# Design review of a minibinder for a bacterial antibiotic biosynthesis monooxygenase

The binder covers a surface of a bacterial antibiotic biosynthesis monooxygenase made up of helical segments and the loop that follows them.

Target sequence: MSQSTLFIKHKALPGKREEVRRVWETHLMPSIQERQVHDAYFYCYDDGDPNTIRVFQRYANGADAQAFMQGPAYEAYVAAVTPLLAHPPEIHAATVAWAKDKAAPVSETA

Starting binder, 71 residues: MSEEEREEAREEARVRSIKALIRALKRVIEVIEEYKANPSEEGKAEFLHKLEAALWFADLQASNLVNALNQ

Modelled complex:
Amino acid sequence: MSQSTLFIKHKALPGKREEVRRVWETHLMPSIQERQVHDAYFYCYDDGDPNTIRVFQRYANGADAQAFMQGPAYEAYVAAVTPLLAHPPEIHAATVAWAKDKAAPVSETA
Amino acid sequence: MSEEEREEAREEARVRSIKALIRALKRVIEVIEEYKANPSEEGKAEFLHKLEAALWFADLQASNLVNALNQ
Repeated sequence: MSQSTLFIKHKALPGKREEVRRVWETHLMPSIQERQVHDAYFYCYDDGDPNTIRVFQRYANGADAQAFMQGPAYEAYVAAVTPLLAHPPEIHAATVAWAKDKAAPVSETA
Repeated sequence: MSEEEREEAREEARVRSIKALIRALKRVIEVIEEYKANPSEEGKAEFLHKLEAALWFADLQASNLVNALNQ
């Protein structure tokens, strides 16, 4: 079974990266911790640009990712974080072609 | 998950994504109408932030719909 991913880049206004993280912690982190739609979620500070956050997330299926981003918590996040960003985030969907973790593809286990 | 269950999930995602986009677009219109009804210089910055957020959320819902239709 192919797993869906999202690569997200947030560009915070100068000096606002910590505030962007706090808004994320308030609005999204509880849902991410509670729900089992993500099998990986990495919220990362870019090492070369102090205003950039890079998020990688992996789902068992894309419908769950879409539902998460359609809900009122996500809409509230967007409203709260927009004044802190230089522009809307870049969001790129990708399909896992290979991963080094212990999850086996479902089709191979029959 | 069986193929029948996968197709049901795809159809649910399509329906949900259509509704989400419609709601997001209605919110954009609401933000614009609110400012139109009471324009002011001191309210302009708030209006622009609300508009940007509403448009971003609508664009996200449009992308979700495109992805759902391409499954």

At the outset, the binder's first helix meets the target around A67, Q70 and E75. Its second helix runs from target Q66 and M69, across Y74, V78 and T82, to the loop holding L85, P88 and P89. All structures and effects on binding described here are computed predictions, not laboratory measurements. Each design makes one substitution in the reference, meaning the best binder so far.

1. Following L60K, the target is predicted to be bound about as well as by the starting reference. Binder L60 rests against target M69 and Y74, whereas lysine finds no lasting partner. Contacts also shift along the second helix, where binder H49 gains hydrogen bonds to the backbone of target T82 and L85, possibly offsetting the loss. Leucine stays.

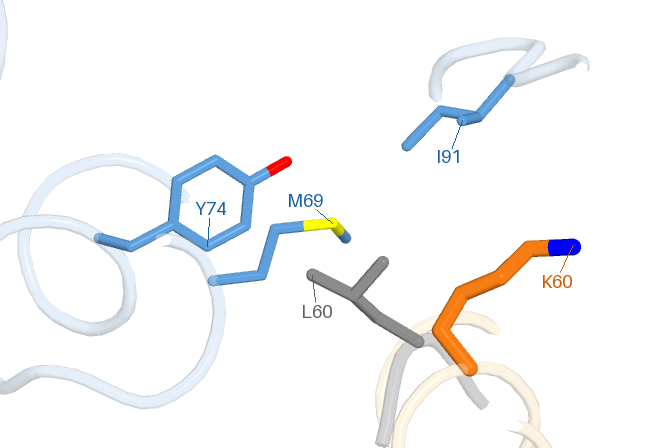
L60K near target M69, Y74 and I91, with the old side chain in gray, the new one in orange and target residues in blue. In every panel, a dashed line is a polar contact in that particular model; the text follows the consensus of the predictions, so the two can differ.

2. The F57V variant's predicted affinity is lower than that of the reference. Binder F57, on the second helix, lies against target Q70, Y74, E75 and V78. With valine, the binder cannot be placed reliably on the target. A short, branched side chain probably cannot span the surface that the ring covers, and phenylalanine is retained.

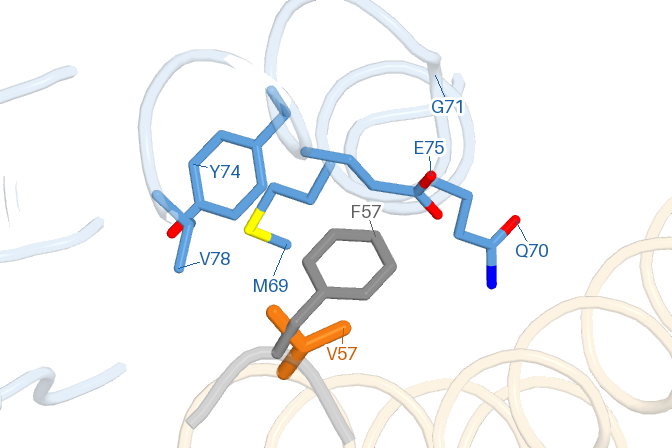
F57V with target Q70, Y74, E75 and V78.

3. When S17T is introduced into the reference, modelled binding is weakened. Binder S17, on the first helix, hydrogen-bonds to target Q70, and the threonine variant has no dependable bound arrangement. Since threonine also carries a hydroxyl, the result suggests that there is little room for its extra methyl group. Serine stays.

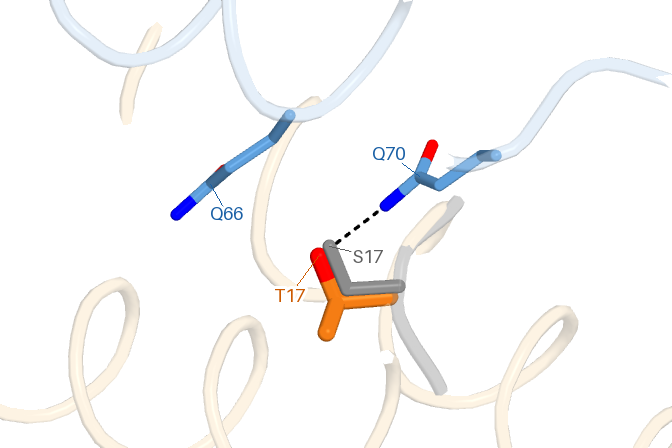
S17T beside target Q66 and Q70.

4. A20S appears inconsequential for predicted binding. Alanine and serine both sit against target Q70 from the first helix. Their similar size probably preserves the fit, while the added hydroxyl brings no new hydrogen bond to the target. The reference keeps alanine.

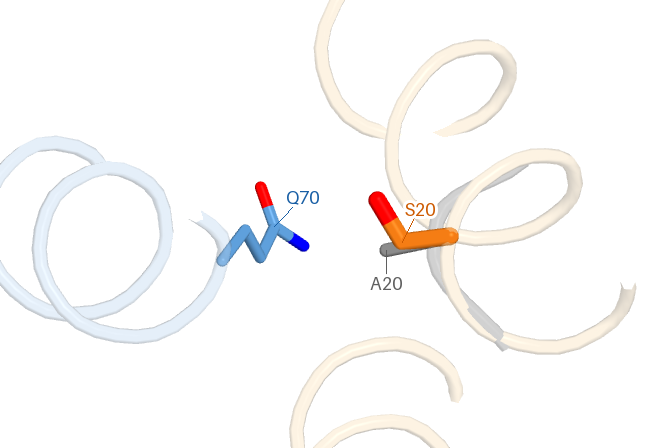
A20S next to target Q70.

5. The computed effect of Q61W on binding is strongly negative. Binder Q61, on the second helix, hydrogen-bonds to the backbone of target M69 and leans on Q70. With tryptophan, the geometry of the complex becomes uncertain. The bulky ring likely cannot reproduce the amide's close approach to the backbone, and it is dropped.

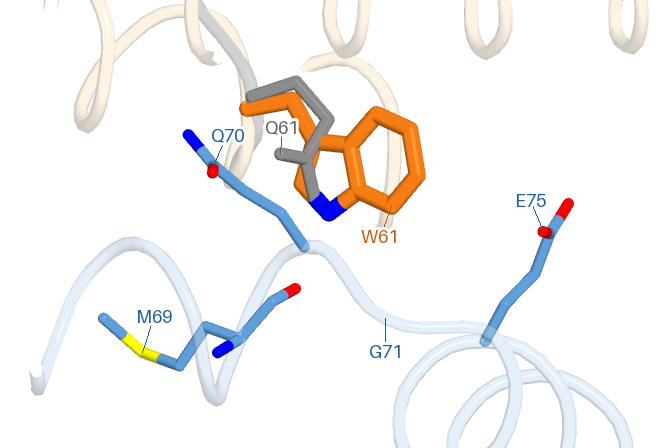
Q61W laid onto the reference pose, with target M69, Q70, G71 and E75.

6. With K50Y, affinity for the target is expected to increase. Binder K50, on the second helix, has no persistent target contact, but tyrosine lies against target T82 and P83. Binder H49 trades its contact with P83 for hydrogen bonds to the backbone of target T82 and L85, and binder W56 gains one to the backbone of target P89. Binder E52 and A53 lose contact with target T82 and V78, respectively. An aromatic face suits a proline ring, so both the packing and the new bonds may contribute. K50Y is carried forward.

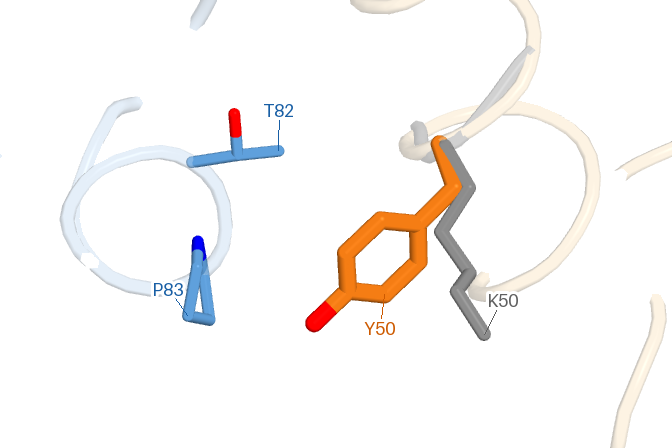
K50Y with target T82 and P83, the previous binder laid onto the new pose.

7. Following E52W, the target is predicted to be bound far worse than by the new reference. Binder E52, on the second helix, now touches P88 in the target loop, and tryptophan leaves the binder without a well-defined placement. Although proline can pair well with rings, this position may lack the room or the angle for one. Glutamate stays.

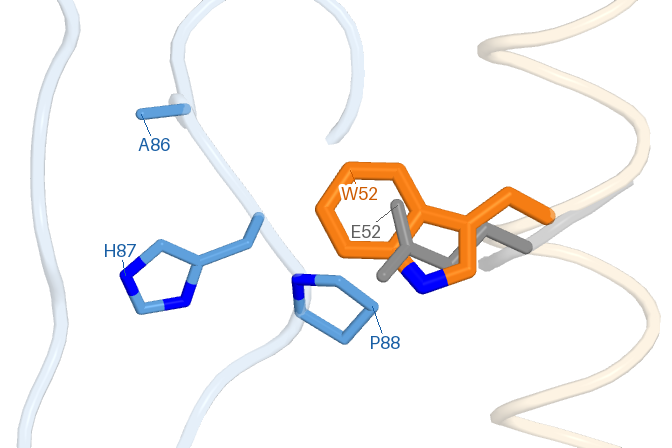
E52W beside target A86, H87 and P88.

8. The R16L variant's computed affinity is lower than that of the reference. Binder R16 reaches from the first helix to lie along target A67 and Q70, hydrogen-bonding to the latter. Leucine holds neither contact, presumably because it is shorter and nonpolar. Binder A20 also leaves target Q70, and binder Q61 loses its bond to target M69. A new hydrogen bond from binder N67 to target Q66 apparently does not compensate, and arginine is kept.

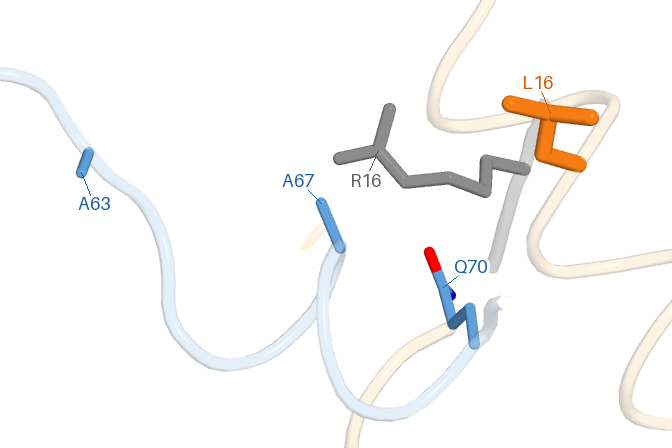
R16L with target A63, A67 and Q70.

9. When R16M is introduced into the reference, predicted binding is weakened. Methionine is more flexible than leucine, yet it too gives up the contacts with target A67 and Q70, this time with no changes elsewhere. This suggests that arginine's reach and hydrogen-bonding tip matter in themselves. The reference is unchanged.

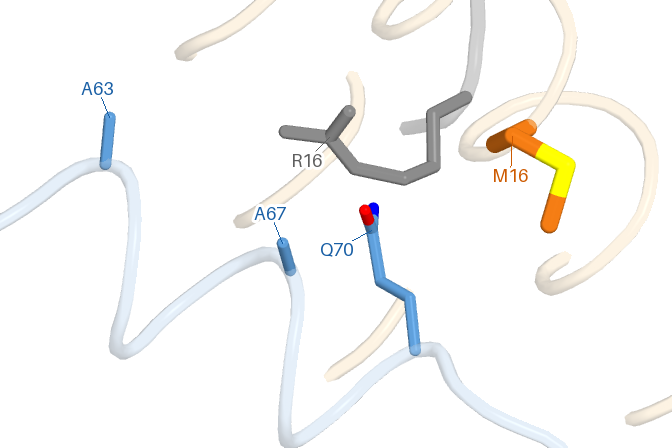
R16M with target A63, A67 and Q70.

10. N67T appears to make little difference to modelled binding. Binder N67, near the end of the second helix, only grazes target Q66, while threonine settles against it. The closer contact seems to add little at this edge of the interface, and it is not adopted.

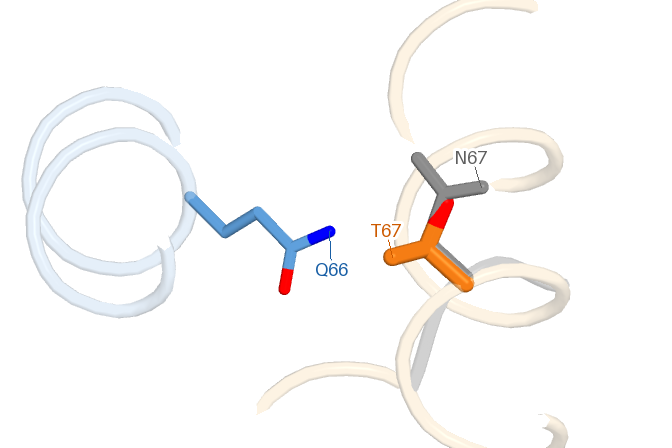
N67T next to target Q66.

11. The predicted effect of N67A on binding is neutral. Alanine, like asparagine, makes only a glancing contact with target Q66. Together with the threonine result, this implies that the binder's amide here is dispensable. The reference keeps asparagine.

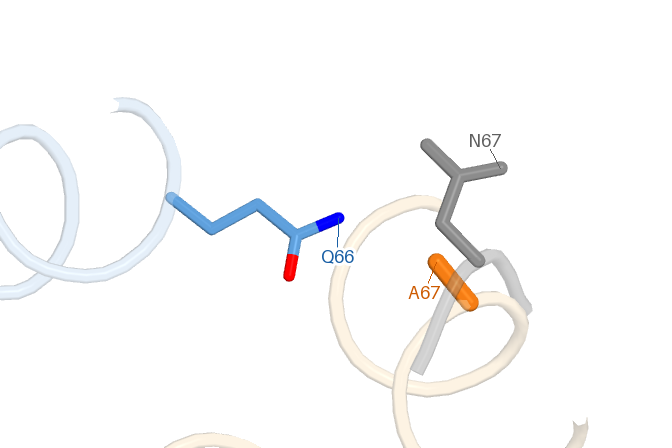
N67A next to target Q66.

12. With Q61F, affinity is expected to decrease sharply. In the reference, binder Q61 hydrogen-bonds to target Q70 and to the backbone of M69. Phenylalanine's side chain can form neither bond, and no trustworthy complex emerges. As with tryptophan, added bulk and lost polar bonding are both plausible causes. Glutamine stays.

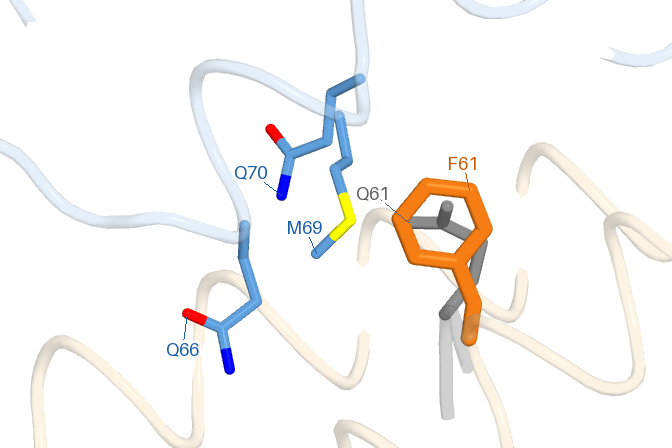
Q61F among target Q66, M69 and Q70.

13. Following E52Y, the target is predicted to be bound much less well than by the reference. Glutamate's contact with target P88 gives way to an unresolved binding mode. Two aromatic residues now behave alike here, but the contacts do not reveal whether their size or the loss of negative charge is responsible. Glutamate is retained.

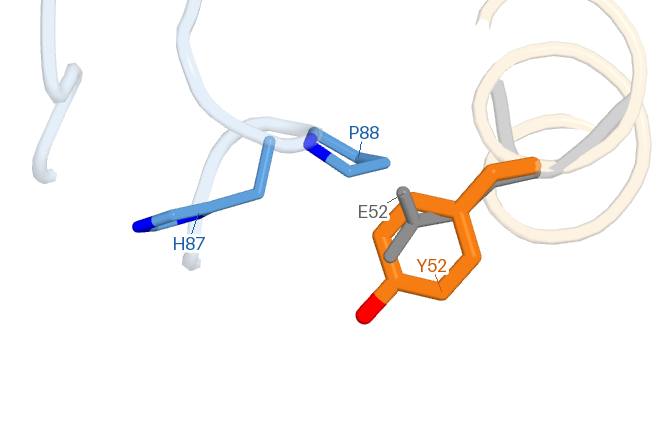
E52Y laid onto the reference pose, beside target H87 and P88.

14. The S17Q variant's modelled affinity is far lower than that of the reference. Glutamine could in principle replace serine's hydrogen bond to target Q70, but the variant has no convincing position on the target. Its longer side chain probably does not fit a spacing suited to serine, and it is set aside.

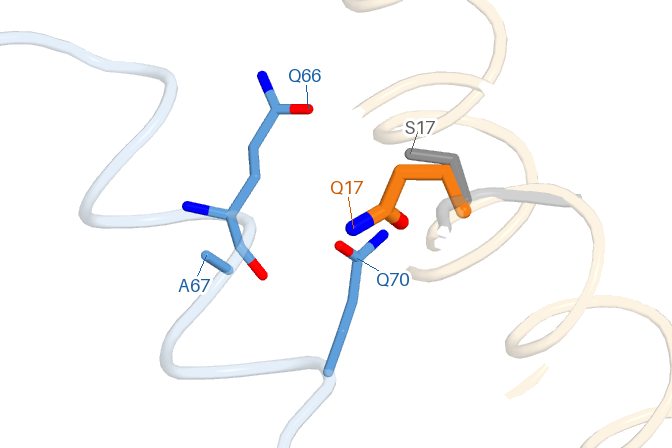
S17Q laid onto the reference pose, with target Q66, A67 and Q70.

15. When R23L is introduced into the reference, computed binding is greatly weakened. Binder R23, on the first helix, forms a salt bridge with target E75 and a hydrogen bond to the backbone of Q70. Leucine has neither a charge nor a side-chain donor, which likely explains why the binder's placement becomes doubtful. Arginine stays.

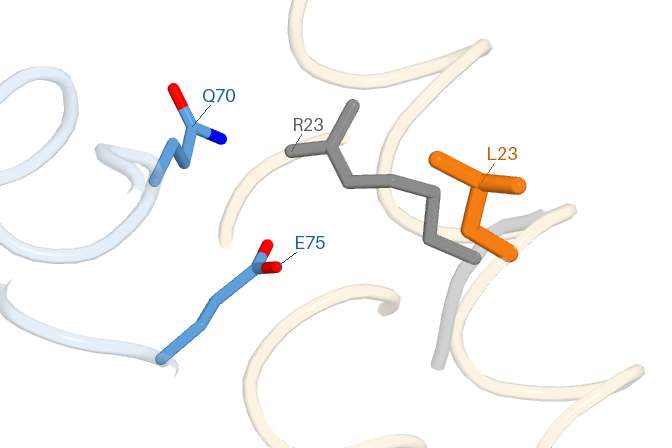
R23L laid onto the reference pose, with target Q70 and E75.

16. W56Y appears highly detrimental to predicted binding. From the second helix, binder W56 covers target V78, P88, P89 and I91 and hydrogen-bonds to the backbone of P89. Tyrosine yields no reliable bound structure. Its smaller ring and differently placed donor probably cannot do both of the indole's jobs, so tryptophan is kept.

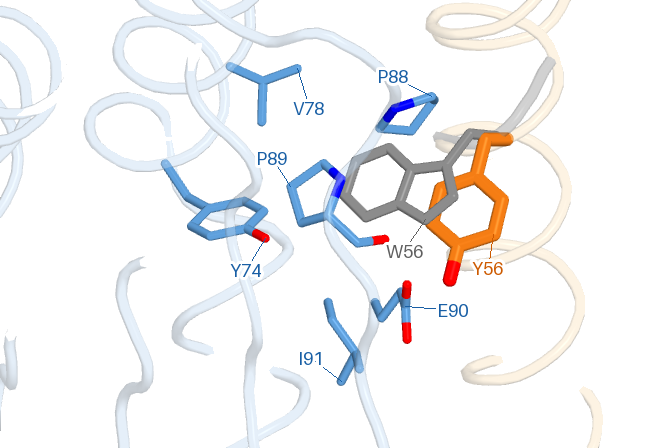
W56Y laid onto the reference pose, with target V78, P88, P89 and I91.

17. The computed effect of N64F on binding is positive. Binder N64, late in the second helix, touches only target Q66, whereas phenylalanine extends over Q66, M69 and Q70. Methionine and the methylene groups of glutamine offer suitable surfaces for a ring, and this packing seems to outweigh the lost contact between binder L60 and target M69. N64F joins K50Y in the reference.

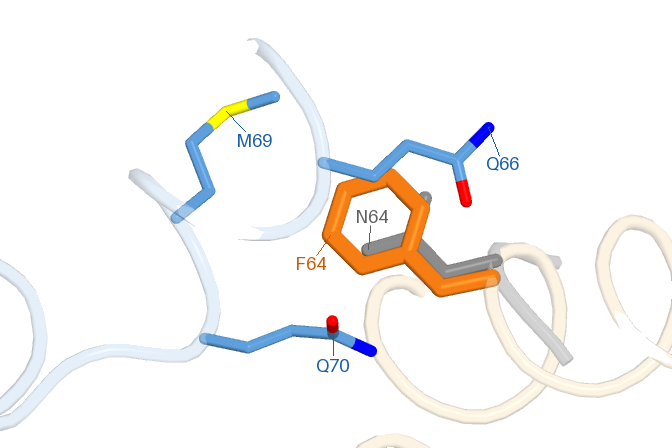
N64F with target Q66, M69 and Q70.

18. With S17Y, affinity is expected to fall steeply. Tyrosine rests on target Q70 but lacks serine's hydrogen bond to it. Binder R16 also loses its contact with target A67 and its bond to Q70, and binder A20 comes away from Q70. The large ring plausibly pushes this part of the first helix off the target. Serine stays.

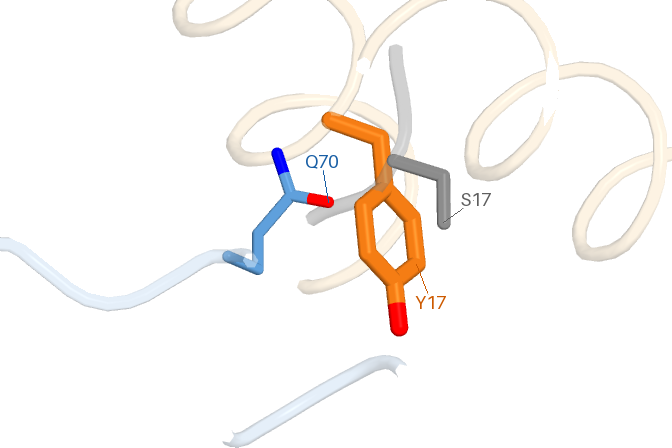
S17Y next to target Q70.

19. Following A53F, the target is predicted to be bound far better than by the reference. Binder A53, on the second helix, reaches only target T82. Phenylalanine keeps that contact and adds L85, H87 and P88 in the target loop, with no losses elsewhere. The ring appears to fill a largely nonpolar space that alanine leaves open. A53F is carried forward.

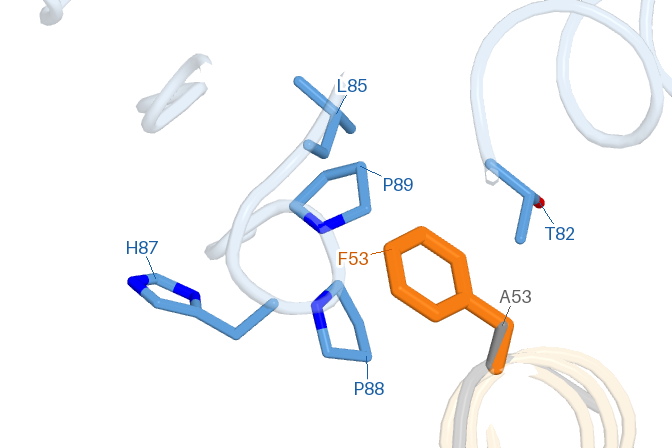
A53F with target T82, L85, H87, P88 and P89.

The best design combines K50Y, A53F and N64F. It is predicted to bind far better than the starting binder, and its interface is modelled with confidence.

Final binder sequence: MSEEEREEAREEARVRSIKALIRALKRVIEVIEEYKANPSEEGKAEFLHYLEFALWFADLQASFLVNALNQ

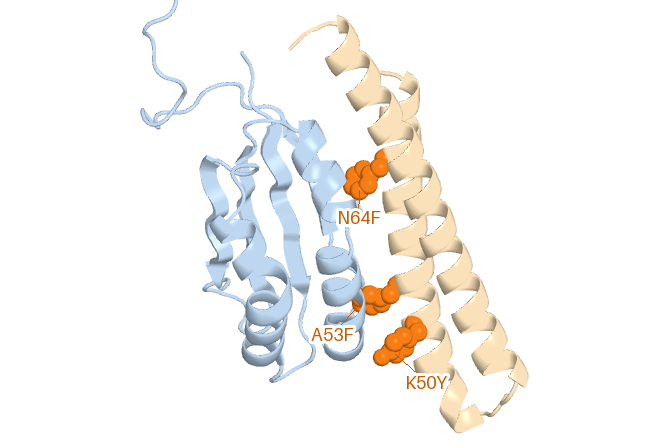
The final complex, with the target in pale blue, the binder in pale orange and the side chains from K50Y, A53F and N64F as orange spheres.

On this target, the predictions favor aromatic packing along the binder's second helix. Binder F53 fits against target T82 and the loop from L85 to P88, Y50 lies on target T82, and F64 covers target Q66, M69 and Q70. All three replace side chains with little or no target contact. Between them, binder position 56 favors tryptophan, which both covers the target prolines and bonds to the backbone of P89, and position 57 favors a broad ring over target Y74, E75 and V78.

Around target Q70, the predictions favor polar side chains of particular lengths. These are arginine at binder position 16 and a small serine at 17 for hydrogen bonds to Q70, arginine at 23 for the salt bridge with target E75, and glutamine at 61 for the backbone of target M69.

The predictions argue against enlarging binder S17, making R16 or R23 nonpolar, shrinking W56 or F57, and placing aromatic rings at 52 or 61, where glutamate and glutamine fare far better. Binder positions 20, 60 and 67 tolerate the few substitutions tried, with no predicted gain in binding.